Designing an antibody Fv against an Acetobacteraceae transposase

Target, a transposase from Acetobacteraceae: MGHNYAKPLTSGQKMERLLGRIPPSWHVVMERLAGDAMWRALAHAPGQNGAWSDPHPDPADALEDSWRRNRTVAV

Starting Fv, with VH and VL each numbered sequentially: VH: QVQLVQSGAEVKKPGASVKVSCKASGYTFTSYNMEWVRQAPRQGLEWMGEINTYNVGTRLNQKFKDRVTMTRDTSTSTVYMELSSLRSEDTAVYYCARASGPESMAYWGQGTLVTVSS VL: DIVMTQTPLSLSVTPGQPASISCRSSQSSVGKDAFTWLYWYLHKPGQPPQLLIYEVSNRASGVPDRFSGSGSGTDFTLKISRVEAEDVGVYYCMQDDYTPTTFGGGTKVEIK

The two are predicted to dock like this:
Amino acid sequence: MGHNYAKPLTSGQKMERLLGRIPPSWHVVMERLAGDAMWRALAHAPGQNGAWSDPHPDPADALEDSWRRNRTVAV
Amino acid sequence: QVQLVQSGAEVKKPGASVKVSCKASGYTFTSYNMEWVRQAPRQGLEWMGEINTYNVGTRLNQKFKDRVTMTRDTSTSTVYMELSSLRSEDTAVYYCARASGPESMAYWGQGTLVTVSS
Amino acid sequence: DIVMTQTPLSLSVTPGQPASISCRSSQSSVGKDAFTWLYWYLHKPGQPPQLLIYEVSNRASGVPDRFSGSGSGTDFTLKISRVEAEDVGVYYCMQDDYTPTTFGGGTKVEIK
């Protein structure tokens, strides 16, 4: 039985899973920061103030970071 | 470098409220959500909820929704969890915790023992 | 709520021997074979919990390589290739794909 016990998801696989879980109505913005090949992401529900991710070298990590911050619901 | 320092132990009577604080340092406070987790004696870990420190939005365990309030104070970099209408089964150690990128709950406060006894 | 069932409830291990802890979720994530957000924590008495494994199989910063995680669908495993005295405590799995975030019931690991 082969499985990837020593092999984490690739960036592309992680991005694909995140985009599949984020509701299609959400705003998603990815921004590449000049100079250091870093990424920021903003993913938030319509009508909510969203928090940007920290800068991350992997764009999938940036998107996860923003999604985790913004899956809360502000009143 | 990242540090979460919680308020001290509390002893309460049933029906009272408790407010536990979690002071953060070593990072940009409003950039990270804060989680609350508790553990009753001889029991497992139980997630209570999380607060977005930027916009004060929450994600709560429905078990506590009517009794828990989470707030924050950006001027002191402190998150608060208030649990009302205390019962003896609320006796537990209460923890705050913060993620580190993909590492959910990578940093933990030292815990705050809340004892509810008549 | 997602129930995370851990087995065994306790383990007594001779130092240097392997240990394996199972975590089974009551439901898999949306049409996928694995939870993306499945974690393992070690809770030693008198200390806060410590993250060991994030997202099924990734070791957290500072965690020795004798710890490894694997699994998919509803079934997940934490392995310790050679148990050491400092590995004693209660191990918890946690899922974060569904609200509320839920922990397994715990597996106590002791040295015999």

All structures and outcomes here are computed predictions of the binding interface, not measurements.

Design 1. VL Trp37 lies against target Leu18, Arg21, Trp67 and Arg68 and hydrogen-bonds to Glu64, while VL Asp96 forms salt bridges with target Arg68 and Arg71. Is VL Trp37→Phe with VL Asp96→Leu predicted to bind more strongly than the starting Fv?

Result: No, far more weakly, with no reliable pose. Stripping polar partners from charged target residues probably hurts, though neither change is isolated. The starting Fv remains the parent sequence.

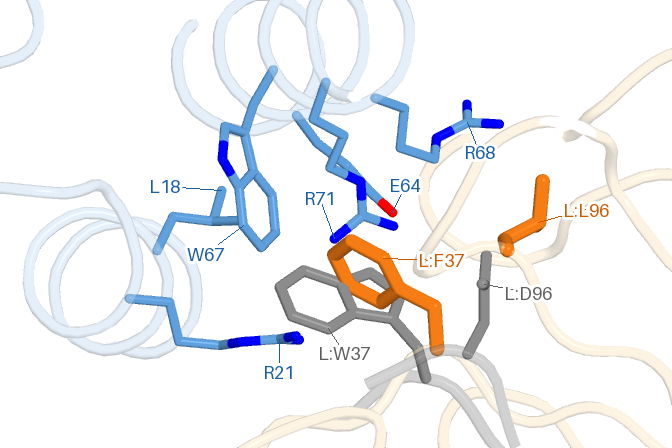
VL Trp37→Phe and VL Asp96→Leu near target Glu64, Arg68 and Arg71, with old side chains gray, new ones orange and target residues blue. The close-ups each come from a single predicted structure, whose polar contacts are dashed; the text follows the consensus of the predictions, so the two can differ.

Design 2. VH Asn55 hydrogen-bonds to the target's Asn49 backbone and touches Ala74, while VH Gly101 grazes target His56 and Arg68. What verdict would you give VH Asn55→Trp with VH Gly101→Tyr?

Result: Favourable; predicted binding goes up. The tryptophan covers target residues 48–50 and 72–74 and hydrogen-bonds to Asn70. The tyrosine meets target His56, Asp61, Glu64 and Asp65, hydrogen-bonding to Asp61 and Glu64. Either ring could explain the gain, and both enter the parent sequence.

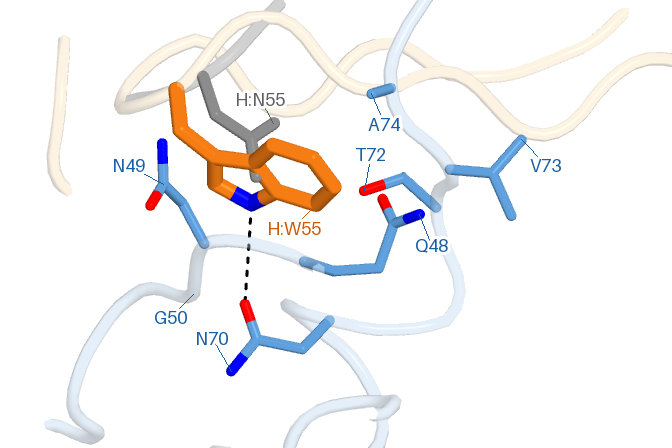
VH Asn55→Trp near target Asn49, Asn70 and Ala74.

Design 3. Would you expect VH Tyr101→Gly, at the contact with target His56, Asp61, Glu64 and Asp65, to loosen the binder's hold?

Result: Yes, the modelled hold loosens sharply, leaving no dependable pose. VH Trp55 is still present, so the tyrosine appears responsible for the earlier gain.

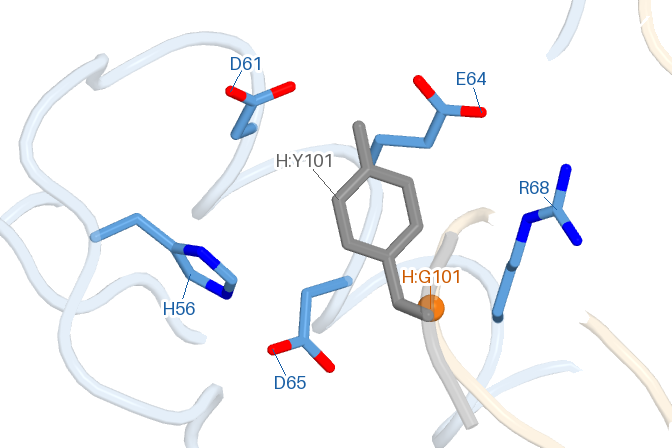
VH Tyr101→Gly overlaid on the parent pose, near target His56, Asp61 and Glu64.

Design 4. VH Tyr101 hydrogen-bonds to target Asp61 and Glu64. Is the VH Tyr101→Asn variant a stronger predicted binder than the parent sequence?

Result: No, weaker. Asparagine touches target Glu64 and Arg68 but makes neither hydrogen bond. Although polar, it probably lacks the ring's reach and surface.

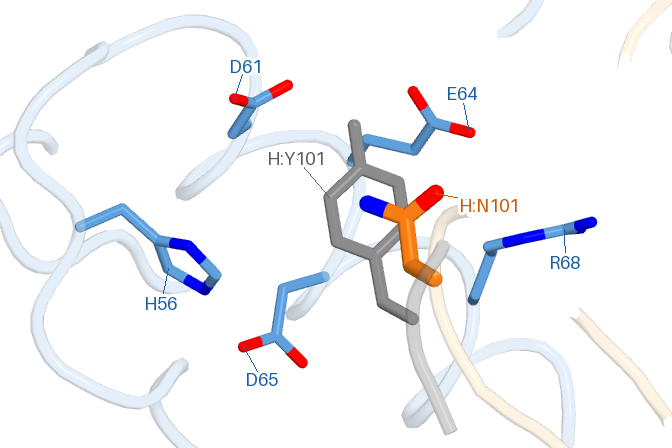
VH Tyr101→Asn near target Asp61, Glu64 and Arg68.

Design 5. VH Gly57 skims target Thr72, Val73 and Ala74, and VL Asp97 pairs with target Arg21. How would you judge VH Gly57→Arg with VL Asp97→Leu?

Result: Unfavourable; computed binding drops steeply, and the Fv cannot be placed with confidence. Losing a salt bridge and adding positive charge against an arginine-rich target are both plausible causes.

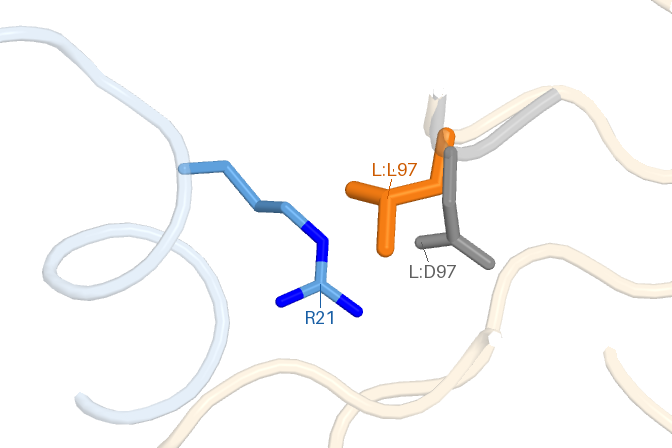
VL Asp97→Leu overlaid on the parent pose, near target Arg21.

Design 6. Would you expect VH Gly57→Leu, at that same light contact with target residues 72–74, to loosen the hold?

Result: Yes, the predicted hold loosens. Leucine rests against all three residues, but VH Trp55 loses target Thr72 and Val73, and VH Tyr54 loses target Ala51. The extra bulk seems to displace its neighbours.

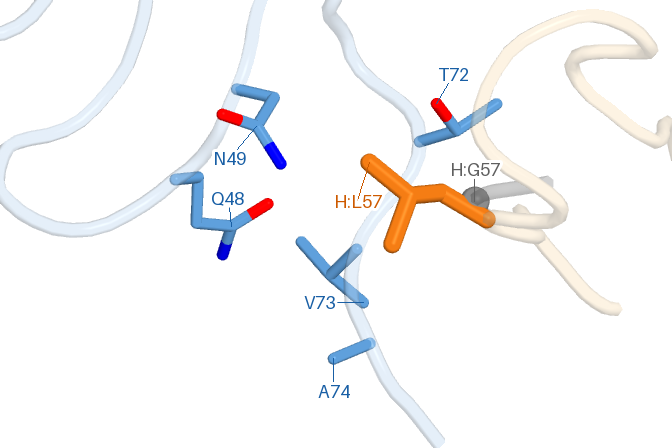
VH Gly57→Leu near target Thr72, Val73 and Ala74.

Design 7. VH Tyr101 faces target Asp61, Glu64 and Asp65, while VL Ser29 just reaches target Arg21. Does VH Tyr101→Arg with VL Ser29→Ala give a stronger predicted binder?

Result: No, a much weaker one, without a credible pose. Arginine complements the acidic patch in charge but may fit it poorly. This pairing cannot separate that effect from the alanine's.

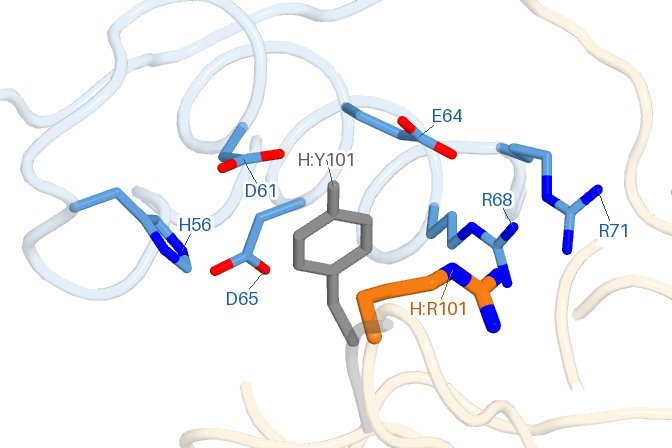
VH Tyr101→Arg overlaid on the parent pose, near target Asp61, Glu64 and Asp65.

Design 8. VH Asn33, in CDR-H1, hydrogen-bonds to the backbone of target Arg69. What is your verdict on VH Asn33→Tyr?

Result: Unfavourable; modelled binding goes down. The Fv adopts a different pose, with the new tyrosine against target Glu64 and Arg68. The ring probably cannot fit where the small amide met the backbone.

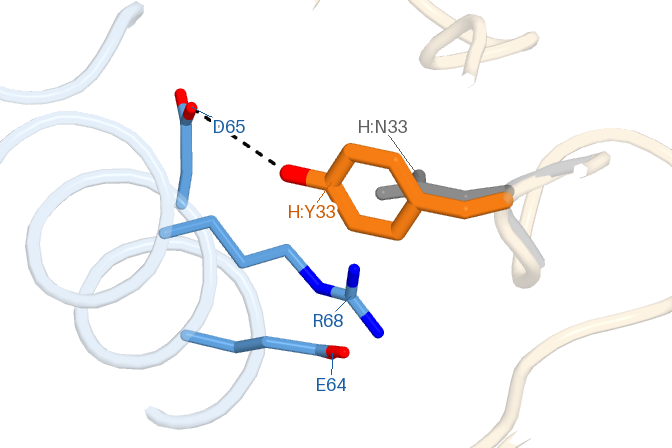
VH Asn33→Tyr near target Glu64, Asp65 and Arg68, with the parent overlaid on the new pose.

Design 9. Would you expect VH Tyr101→Arg alone, opposite target His56, Asp61, Glu64 and Asp65, to loosen the hold?

Result: Yes, the computed hold loosens greatly, and no trustworthy pose emerges even with VL Ser29 intact. The site seems to reward tyrosine's shape and hydroxyl over opposite charge, and nearby target Arg68 may repel another arginine.

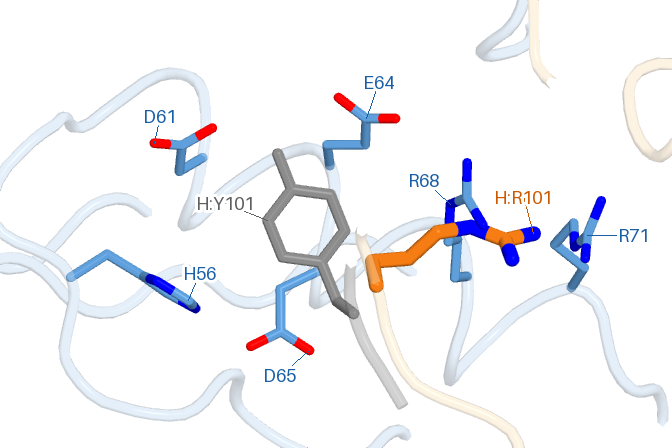
VH Tyr101→Arg overlaid on the parent pose, near target His56, Glu64 and Arg68.

Design 10. VH Asn52 hydrogen-bonds to the target's Arg69 backbone and touches Thr72, while VL Thr36 hydrogen-bonds to target Arg17. Is VH Asn52→Gln with VL Thr36→Phe predicted to bind more strongly?

Result: No, far more weakly, and its placement is uncertain. The longer amide may overshoot its backbone partner, or the phenyl ring may crowd the target.

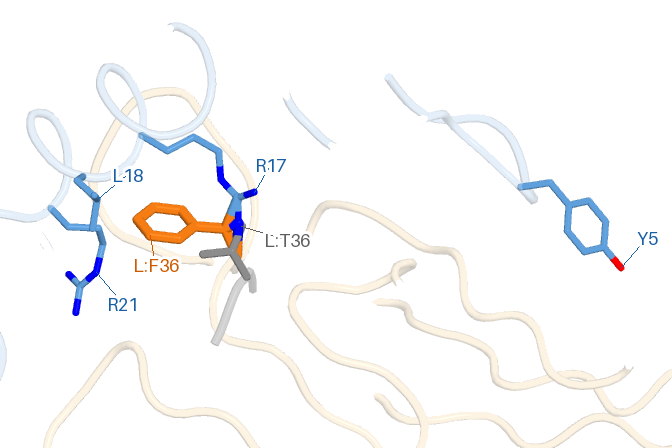
VL Thr36→Phe near target Tyr5, Arg17 and Arg21.

Design 11. VH Glu50, in CDR-H2, rests against target Thr72. What verdict would you give VH Glu50→Asp?

Result: Unfavourable; predicted binding falls sharply, with no settled pose. The charge is unchanged, suggesting that length matters, although this contact alone hardly explains so large a loss.

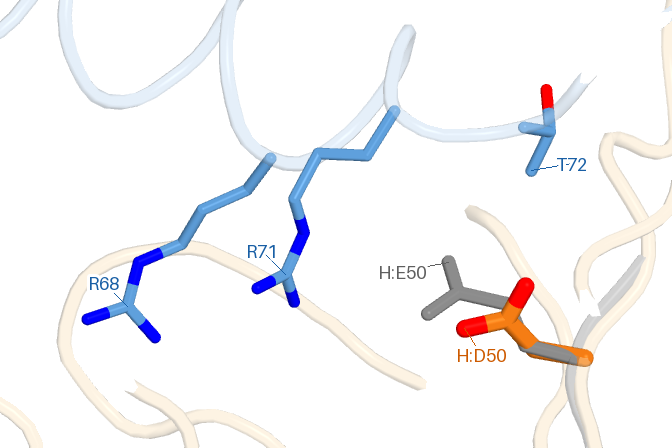
VH Glu50→Asp overlaid on the parent pose, near target Arg71 and Thr72.

Design 12. VH Glu50 touches target Thr72, while VL Trp37 hydrogen-bonds to target Glu64 and lies against Arg68. Would you expect VH Glu50→Trp with VL Trp37→Tyr to loosen the hold?

Result: Yes, the modelled hold loosens severely, and no reliable complex forms. Replacing an acid near target Arg71 with a bulky ring may be costly, but the VL change could also contribute.

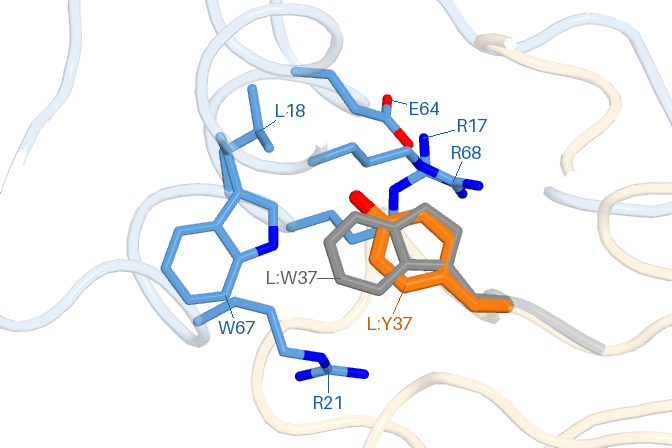
VL Trp37→Tyr overlaid on the parent pose, near target Glu64, Trp67 and Arg68.

Design 13. VH Gly57 brushes target residues 72–74, and VL Glu55 sits near the like-charged target Glu64. Is VH Gly57→Pro with VL Glu55→Asp a stronger predicted binder than the parent sequence?

Result: No, weaker. The aspartate gains a salt bridge to target Arg17 but stays near Glu64. The proline touches target Val73, while VH Thr58 loses its backbone hydrogen bond to that residue. Proline may distort CDR-H2 enough to outweigh the new bridge.

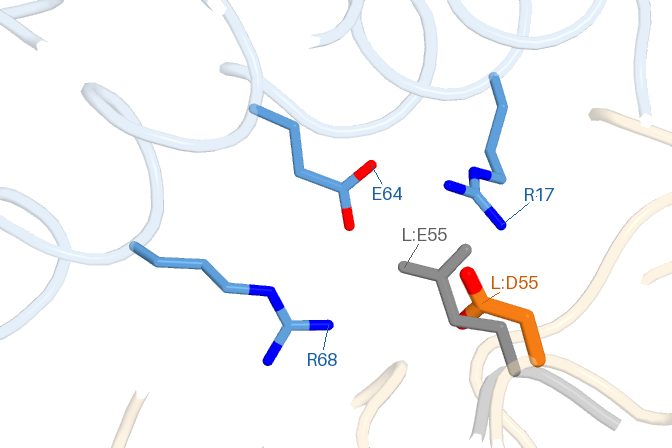
VL Glu55→Asp near target Arg17, Glu64 and Arg68.

Design 14. VH Trp55 covers target residues 48–50 and 72–74 and hydrogen-bonds to Asn70. How would you judge VH Trp55→Asn?

Result: Favourable; computed binding goes up, and the parent sequence takes the change. Asparagine restores the hydrogen bond to the target's Asn49 backbone, and VH Tyr54 now touches that residue too. A well-placed polar bond seems worth more here than broad coverage. Only VH Tyr101 now differs from the start, which isolates its benefit.

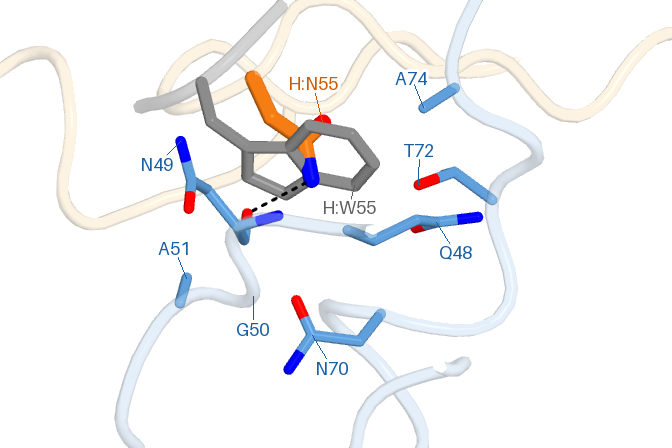
VH Trp55→Asn near target Asn49, Gly50 and Asn70.

Design 15. VH Arg59 lies against target Thr72 and the like-charged Arg71. Would you expect VH Arg59→Glu to loosen the hold?

Result: Yes, the predicted hold loosens greatly. Glutamate makes no bridge to target Arg71 and scarcely reaches Thr72, while contacts shift across CDR-H1 and CDR-H2. The long arginine's packing probably outweighs its charge repulsion.

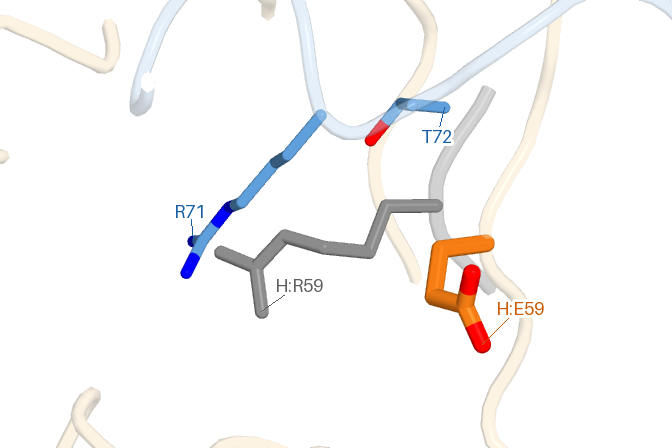
VH Arg59→Glu near target Arg71 and Thr72.

Design 16. VL Thr36 touches target Tyr5 and Leu9 and hydrogen-bonds to Arg17. Is the VL Thr36→Leu variant a stronger predicted binder than the parent sequence?

Result: Yes, stronger, and the change is kept. Leucine only grazes target Arg17, while VL Val56 gains contact with target Tyr5. Local repacking may help, but the contacts do not clearly explain the gain.

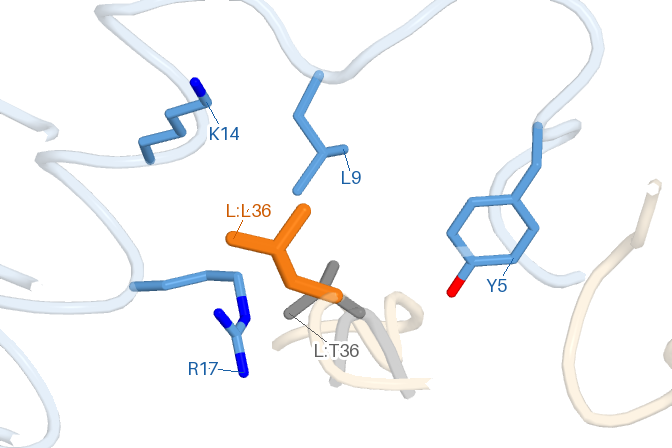
VL Thr36→Leu near target Tyr5, Leu9 and Arg17.

Design 16 is the best overall, carrying VH Gly101→Tyr and VL Thr36→Leu. It is predicted to bind far better than the start, with moderate confidence in its modelled interface.

Final sequence: VH: QVQLVQSGAEVKKPGASVKVSCKASGYTFTSYNMEWVRQAPRQGLEWMGEINTYNVGTRLNQKFKDRVTMTRDTSTSTVYMELSSLRSEDTAVYYCARASYPESMAYWGQGTLVTVSS VL: DIVMTQTPLSLSVTPGQPASISCRSSQSSVGKDAFLWLYWYLHKPGQPPQLLIYEVSNRASGVPDRFSGSGSGTDFTLKISRVEAEDVGVYYCMQDDYTPTTFGGGTKVEIK

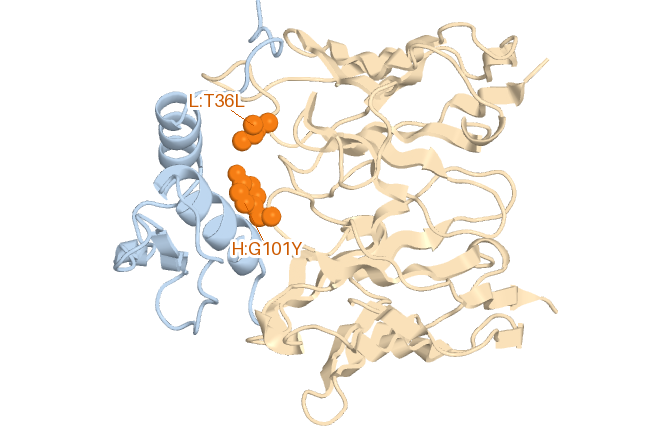
The final complex, with the target pale blue, the binder pale orange, and VH Tyr101 and VL Leu36 as orange spheres.

Against this target, the predictions favour tyrosine at VH 101, spanning the target's His56 and acidic helix face, and leucine at VL 36. The best model also uses acids at VL 96 and 97 to pair with target Arg68, Arg71, Arg17 and Arg21, and VL Lys32 to pair with target Glu16. Small polar residues bond to the target backbone: VH Ser31, Asn33 and Asn52 to target Arg69, VH Asn55 to target Asn49, and VH Thr58 to target Val73. Around target Thr72, the predictions prefer the long side chains of VH Glu50 and VH Arg59, with glycine at VH 57.

They disfavour bulk at VH 33, 55 and 57, a shorter acid at VH 50, and charge matching at the expense of packing at VH 59 and 101. VH Asn52 and VL Trp37, Asp96 and Asp97 are changed only in pairs, so the case for preserving each is less certain.